Q: What is the target, and where does the binder sit on it?

A: The target is a DUF7426 domain-containing protein from the Terrabacteria group. The site is mostly helical, with nonpolar patches bordered by acidic and other polar side chains.

Q: This is the target sequence: MATTNLTAYLPKPLTINVGDWTLVSPVPSVEVGKTLTAYQAALATATQRTIDSGNADKATEYTVEALNEAGLDPDLNLTGLLLDKNTVDAAVKAGIPAVVLDMAVQYAFTYWIMGAEAAEALVKAEYGVDEKSNTSAPKGRKRSKSGKSTGSGKKTQ

And this is the starting design, a 92-residue minibinder: SEERKRKREQMAKMMHVLAGFGRMAGMDEEADDFEERFREAYSEEDDEEMADILEEAISEIFDKMLEIKGPDNLLLRMLRGNMRNLLARLAQ

Co-folded model of the target and the binder:
């Protein structure tokens, strides 16, 4: 019989700071982890079905269907699933903006499924929280790339 | 390769759906411009430019949709995230 001890590798709760707001995401239980994985798989399926259909106005319908097929409520409370109730209640009482709370939920969701690097990339892309620059640098690059595509992008490698 | 061909076809489908989202959001001229630029990159077999156009479209069109629906529409933001994830995978 072989045994091992993995205590040193136990994951820790996630602390999320946005300005003066602090939210805590506990380590997901097995049941929460299964729910998060199924939710992400359902959203990925719905996205693919929307693209395959060529029908942008079906996106909501496909999302509801994919969640239902996964046994998930389309109105599942992801905030309650991912964030410590006490820290959420305190933040709500203190007037946390809804978009800041949503940012924390999305970060935690992606963190537990795909890790810190993916979560940081997603939040940066979705909310533009690049602390090193305002929005001009990324928009300037996109505008330059767009202009390059129009004029010079025809000459590919 | 067959995998490259499938990825390019998936990118084209993504552009078509994104243009649809753009038109639903009142961005008809921008959607037409994205599609024209994408067709050009597609015919030139410039996969990197195709991905860049898609990323720009995902960003701009969903920004507009969030402006209309509200910036706190979590499901809409998660859908953008899933489109970005799919695009990243297609661009590998």
């Amino acid at each position: 019989m072989a045994t091992t001890n993995l205590t040193a590798y136990l994951p820790k709760p996630l602390t999320i700071n946005v300005g003066d707001w602090t939210l805590v995401s506990p380590v997901p239980s097995v049941e929460v982890g299964k729910t998060l994985t199924a939710y992400q798989a359902a959203l990925a399926t719905a996205t693919q079905r929307t693209i395959d259909s060529g029908n942008a106005d079906k996106a909501t319908e496909y999302t509801v269907e994919a969640l239902n097929e996964a046994g998930l409520d389309p109105d599942l409370n992801l905030t309650g699933l991912l964030l410590d109730k006490n820290t959420v209640d305190a933040a709500v009482k203190a007037g946390i903006p809804a978009v800041v709370l949503d940012m924390a939920v999305q970060y935690a969701f992606t963190y537990w499924i795909m890790g810190a690097e993916a979560a940081e990339a997603l939040v940066k892309a979705e909310y533009g929280v690049d602390e090193k620059s305002n929005t001009s640098a990324p928009k300037g690059r996109k505008r330059s790339k767009s202009g390059k595509s129009t004029g010079s992008g025809k000459k590919t490698q | 390769s067959e995998e490259r061909k499938r990825k390019r076809e998936q990118m084209a489908k993504m552009m078509h759906v994104l243009a649809g989202f753009g038109r639903m959001a009142g961005m008809d001229e921008e959607a037409d411009d994205f599609e024209e630029r994408f067709r050009e990159a597609y015919s030139e077999e410039d996969d990197e430019e195709m991905a860049d156009i898609l990323e720009e479209a995902i960003s701009e069109i969903f920004d507009k949709m969030l402006e209309i629906k509200g910036p706190d529409n979590l499901l809409l933001r998660m859908l953008r995230g899933n489109m970005r994830n799919l695009l990243a995978r297609l661009a590998q």

How do the two meet?

A: Binder helix 1 lies against the target's Ile51, Gly54 and Ala56. Helix 4 covers a nonpolar patch around the target's Leu43 and Phe109, and its arginines pair with target Glu126. All structures and changes in binding here are predictions, not measurements. Each variant is compared with its parent, the best design up to that point.

Q: What happens when the binder takes Lys13 to Asn, Met14 to Trp and Glu40 to Phe together?

A: The variant ranks far worse and is dropped. In helix 1, Lys13 and Met14 both rest against target Ile51. Trp14 keeps that contact, but the shorter Asn13 only grazes it. Position 40, in helix 2, has no lasting contact in either form. The binder shifts, gaining hydrogen bonds along helix 4 while losing, among other contacts, the bond from its Gln10 to target Gln48. The bulky tryptophan may force the move, but the three effects cannot be separated.

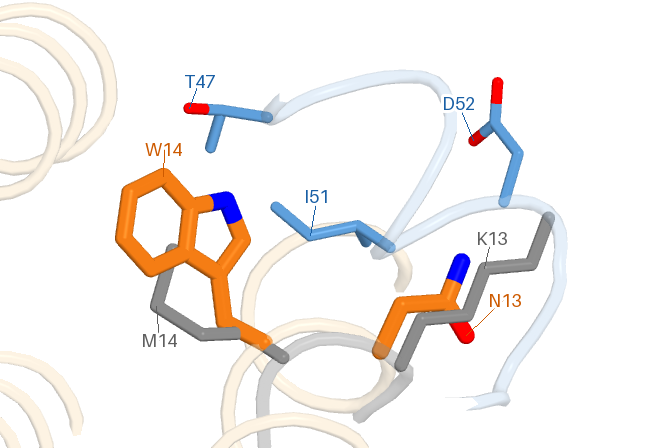
Lys13 to Asn and Met14 to Trp near target Thr47, Ile51 and Asp52, with old side chains gray, new ones orange and target residues blue. Throughout, dashed lines are the polar contacts of just the one model drawn; some don't hold up in repeat predictions, and the text doesn't count them.

Q: What about Glu55 to Met?

A: It ranks about the same, so the parent stays. Neither side chain at this helix 3 position holds a contact with the target, which probably explains why exchanging a charge for a nonpolar group matters so little.

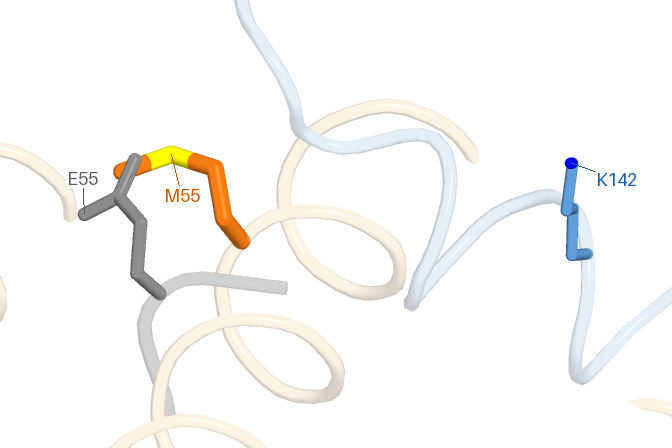
Glu55 to Met, shown with target Lys142.

Q: How does the combination of Glu40 to Leu, Daa72 aside, with Asp72 to Leu and Leu74 to Phe fare?

A: It ranks worse and is not kept. In the parent, loop residue Asp72 touches target Ala98, and Leu74 in helix 4 lies against target Asp102 and Gln106. The binder now sits differently, with Leu72 on target Ala59 and Phe74 among the target's Leu43, Leu78, Gln106 and Phe109. Position 40 still makes no stable contact. Helix 1 gives up contacts with target Gln48, Ile51 and Asp57, so the new nonpolar packing may come at the expense of the rest of the interface.

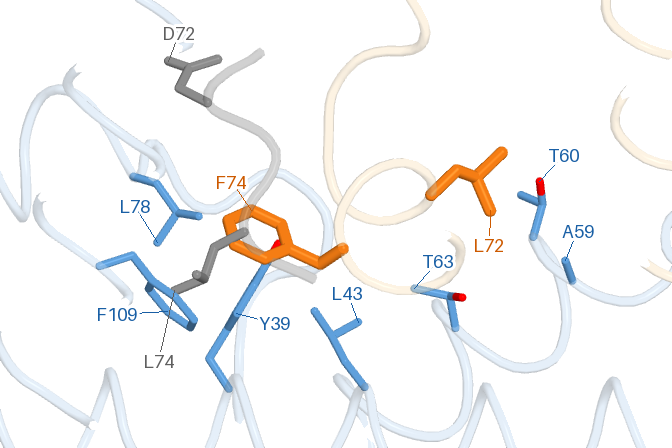
Leu74 to Phe and Asp72 to Leu with target Leu43, Ala59, Leu78 and Phe109, the old binder overlaid on the new pose.

Q: And Ser59 to Asp?

A: This variant ranks better and becomes the parent. Neither serine nor aspartate at this helix 3 position touches the target consistently, so direct contacts do not explain the gain, although the pose changes. Longer-range attraction to the target's lysine- and arginine-rich tail is possible, but only a conjecture.

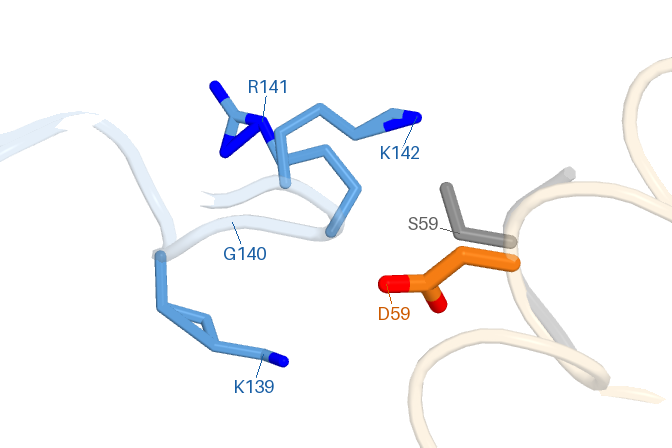
Ser59 to Asp, shown with target Lys139, Gly140, Arg141 and Lys142.

Q: What does Val17 to Ile do?

A: The ranking hardly moves, and valine stays. From helix 1, both side chains lie against target Thr50, Ile51 and Gly54, with isoleucine reaching Asn55 instead of Ala56. Meanwhile, the binder's Lys13 and Met83 lose touch with target Ile51. The extra carbon seems to rearrange the packing without improving it.

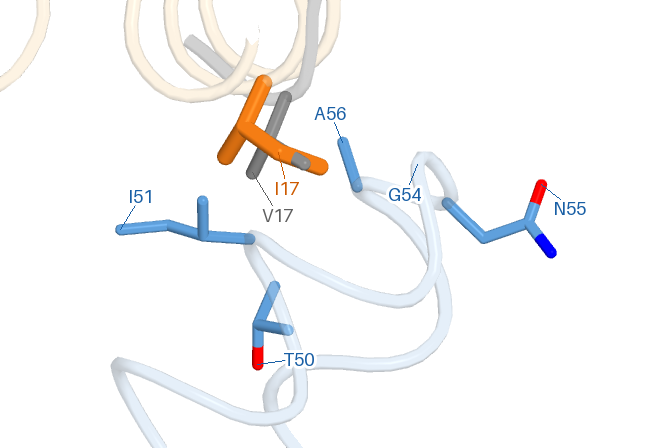
Val17 to Ile beside target Thr50, Ile51, Gly54, Asn55 and Ala56.

Q: Suppose the mutations are Gly20 to Leu, Glu56 to Phe and Leu75 to Gly?

A: That variant ranks far worse and is discarded. In the parent, Gly20 in helix 1 just brushes target Ala56, Glu56 in helix 3 has no regular partner on the target, and Leu75 in helix 4 rests on target Leu43. The variant cannot be placed reliably, so its contacts are unknown. Leucine may crowd the space at position 20, while glycine at 75 removes a nonpolar side chain and may loosen the helix. No single mutation can be blamed.

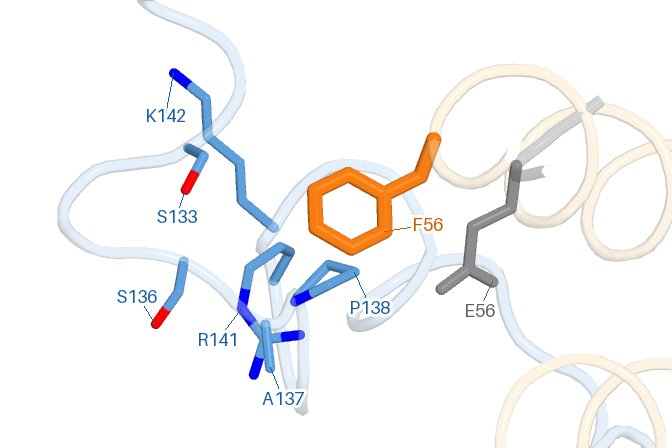
Glu56 to Phe, shown with target Ser136, Pro138, Arg141 and Lys142.

Q: What comes of Val17 to Met, Asp72 to Glu and Arg80 to Ala?

A: Together they rank far worse, leaving the parent in place. Met17 keeps valine's contacts with target Thr50 and Ile51 but misses Gly54 and Ala56. Glu72 still touches target Ala98. In helix 4, Ala80 cannot replace arginine's salt bridge to target Glu126. The binder also moves, and its Gln10 loses a hydrogen bond to target Asp52. The missing charge pair is a plausible cause, though its effect is not isolated.

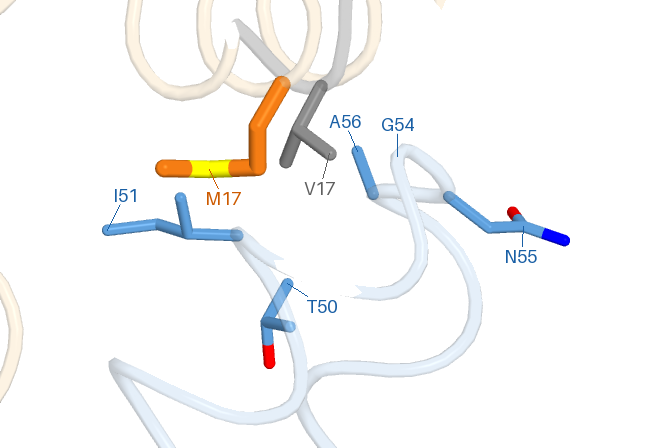
Val17 to Met with target Thr50, Ile51, Gly54 and Ala56.

Q: How about Leu66 to Asn?

A: It ranks worse, so leucine is retained. Leu66, in helix 3, makes only glancing contact with target Glu126, and asparagine makes no persistent contact. Yet the pose shifts, and the binder's Arg77 loses both its packing against Glu126 and its hydrogen bond to that residue's backbone. Leucine may help hold helix 4 in position, a job for which a small polar side chain is poorly suited.

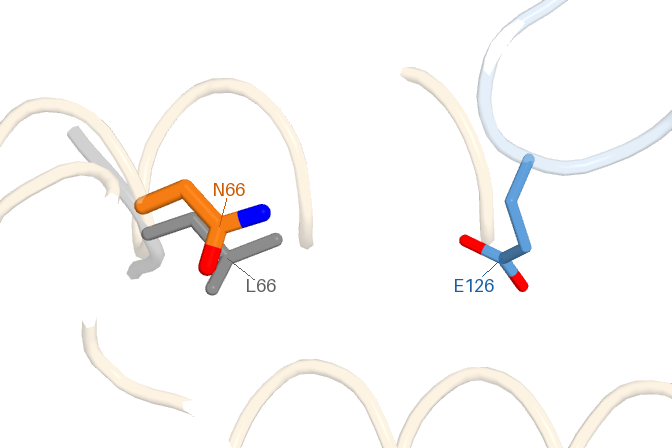
Leu66 to Asn, shown with target Glu126.

Q: Where does Met78 to Ile land?

A: It ranks worse than the parent and is set aside. The binder's Met78 extends from helix 4 into a patch formed by the target's Tyr39, Leu43, Leu78 and Phe109. Isoleucine reaches all but Leu78. The binder's Asp72 also leaves target Ala98, and its Asn82 trades packing against target Leu43 for a hydrogen bond to that residue's backbone. Isoleucine branches close to the main chain and may fit here less easily than flexible methionine.

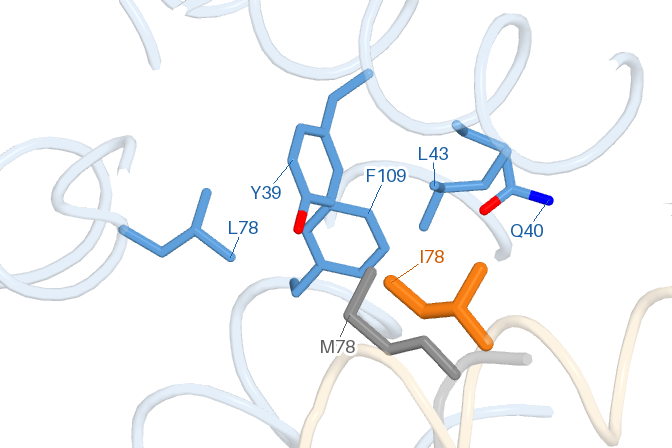
Met78 to Ile among target Tyr39, Leu43, Leu78 and Phe109.

Q: And Met78 to Leu?

A: This one ranks about level with the parent, which keeps methionine. The new leucine touches target Leu43 and Phe109 but not the target's Tyr39 or Leu78. Losing target Leu78 is therefore unlikely to explain the isoleucine result alone. Shape may matter more, since leucine branches farther out and sits more comfortably in a helix.

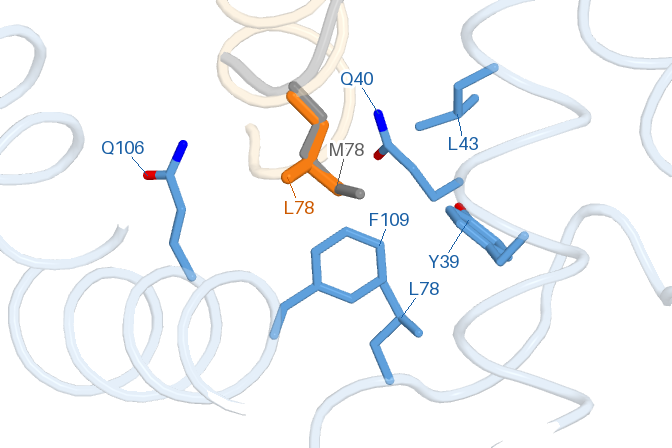
Met78 to Leu with target Tyr39, Leu43, Leu78 and Phe109.

Q: What is the effect of Met24 to Gln?

A: The variant ranks better, and Gln24 is carried forward alongside Asp59. Methionine at this helix 1 position leans on target Ala56, whereas glutamine forms a hydrogen bond with neighboring Asp57. An amide of similar length can donate a hydrogen to the carboxylate, which likely suits this polar edge better than a small nonpolar contact does.

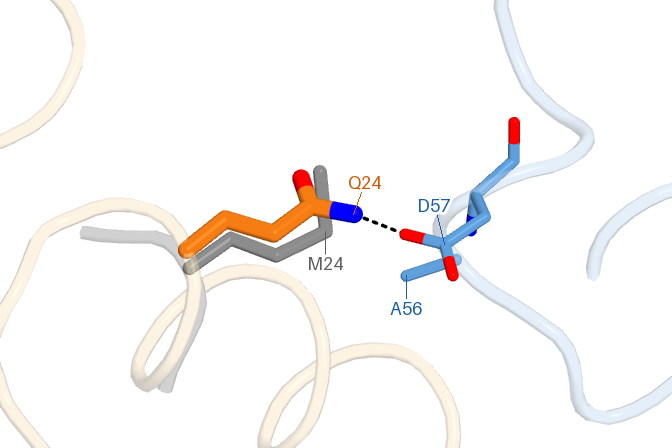
Met24 to Gln beside target Ala56 and Asp57.

Q: On that parent, what does Met78 to His do?

A: It ranks worse, and methionine stays. Histidine keeps target Leu43 and Phe109 while losing the target's Tyr39 and Leu78. Elsewhere, binder Lys13 gains a contact with target Asp52, and binder Asn82 bonds to the backbone of target Leu43. Leucine at position 78 has the same partners as histidine without a penalty, which suggests that the polar, rigid ring is a poor match for this nonpolar patch.

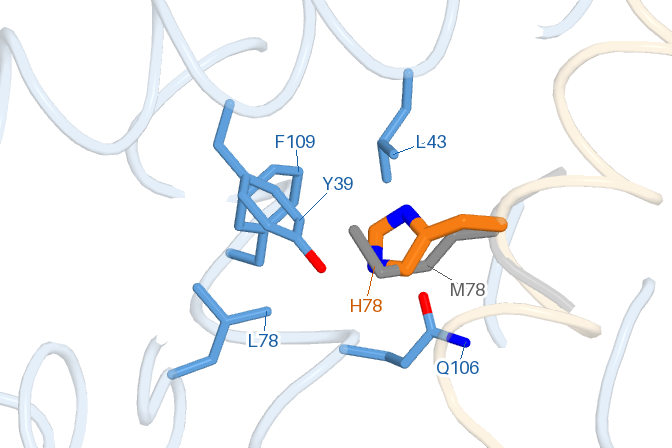
Met78 to His among target Tyr39, Leu43, Leu78 and Phe109.

Q: How does Asn82 to Ile compare?

A: Its rank is essentially unchanged, and it is not adopted. Asn82, in helix 4, lies against target Leu43 and Thr47, and isoleucine adds Ala44. As the pose adjusts, binder Leu79 meets target Leu43, but binder Arg84 loses its hydrogen bond to the backbone of target Ala125. The gains and the loss may cancel.

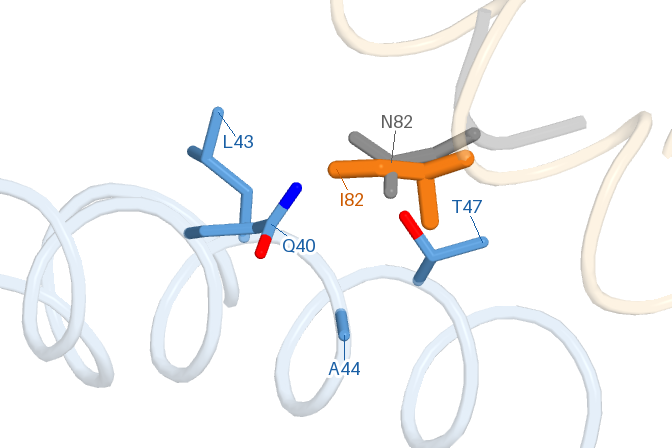
Asn82 to Ile with target Gln40, Leu43, Ala44 and Thr47.

Q: What about Glu55 to Asp, Asp72 to Ser and Met83 to Tyr together?

A: This variant ranks better, so all three pass into the parent. Asp72 places a negative charge close to target Asp102. Serine removes that likely repulsion and forms a hydrogen bond to Asp102, while still touching target Ala98. In helix 4, Tyr83 keeps methionine's contact with target Ile51 and spreads onto Thr47. Position 55 remains without a stable contact. The binder also gains packing from Leu79 to target Leu43 and a bond from Asn82 to the backbone of target Ala44, though its Arg80 no longer packs against target Glu126. Serine and tyrosine both offer reasonable explanations, but the credit belongs to the set.

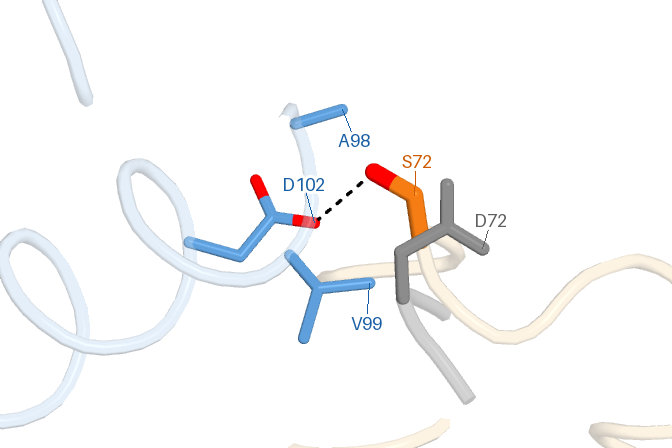
Asp72 to Ser beside target Ala98, Val99 and Asp102.

Q: And Gln10 to Glu?

A: It ranks much the same, so glutamine remains. From helix 1, Gln10 forms hydrogen bonds with target Gln48 and Asp52. Glutamate keeps the first but loses the second and brings a like charge near Asp52. That looks unfavorable, and the contacts do not explain why it is tolerated.

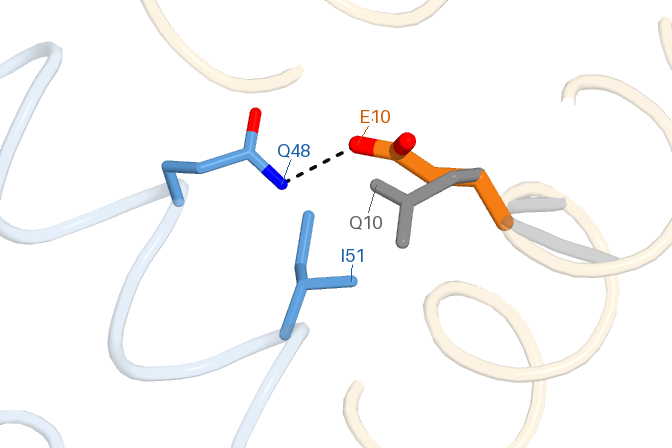
Gln10 to Glu with target Gln48 and Ile51, the old binder overlaid on the new pose.

Q: Which design is best overall?

A: The one carrying Met24 to Gln, Glu55 to Asp, Ser59 to Asp, Asp72 to Ser and Met83 to Tyr. It ranks far better than the start in predicted binding, and its interface is modelled with confidence. Its sequence is: SEERKRKREQMAKMMHVLAGFGRQAGMDEEADDFEERFREAYSEEDDEEMADILDEAIDEIFDKMLEIKGPSNLLLRMLRGNYRNLLARLAQ

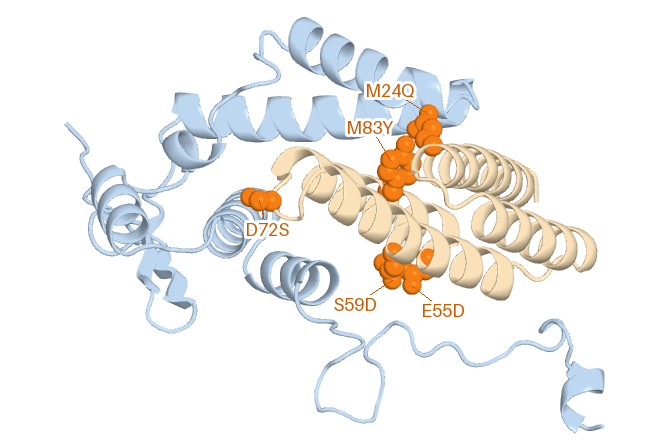
The whole final complex, with the target pale blue, the binder pale orange and side chains that differ from the start as orange spheres.

Q: What does this target want from a binder?

A: The predictions favor two nonpolar contact areas with polar partners around them. Binder Lys13, Met14, Tyr83 and Leu86 gather around target Ile51, with valine or isoleucine close by at position 17. Binder Leu74, Leu75, Met78 and Leu79 cover the patch around the target's Leu43 and Leu78. Binder position 78 does best with methionine or leucine, and worse with isoleucine or histidine.

At the acidic rim, the favored design uses neutral hydrogen-bond donors, Gln24 for target Asp57 and Ser72 for target Asp102, while its Arg77, Arg80 and Arg84 pair with target Glu126. Binder Asp59 and Leu66 are also preferred, despite little or no direct contact. The predictions disfavor combinations that add bulk at binder positions 14, 20 or 74, or strip away Leu75 or Arg80, although those warnings come only from variants with several mutations.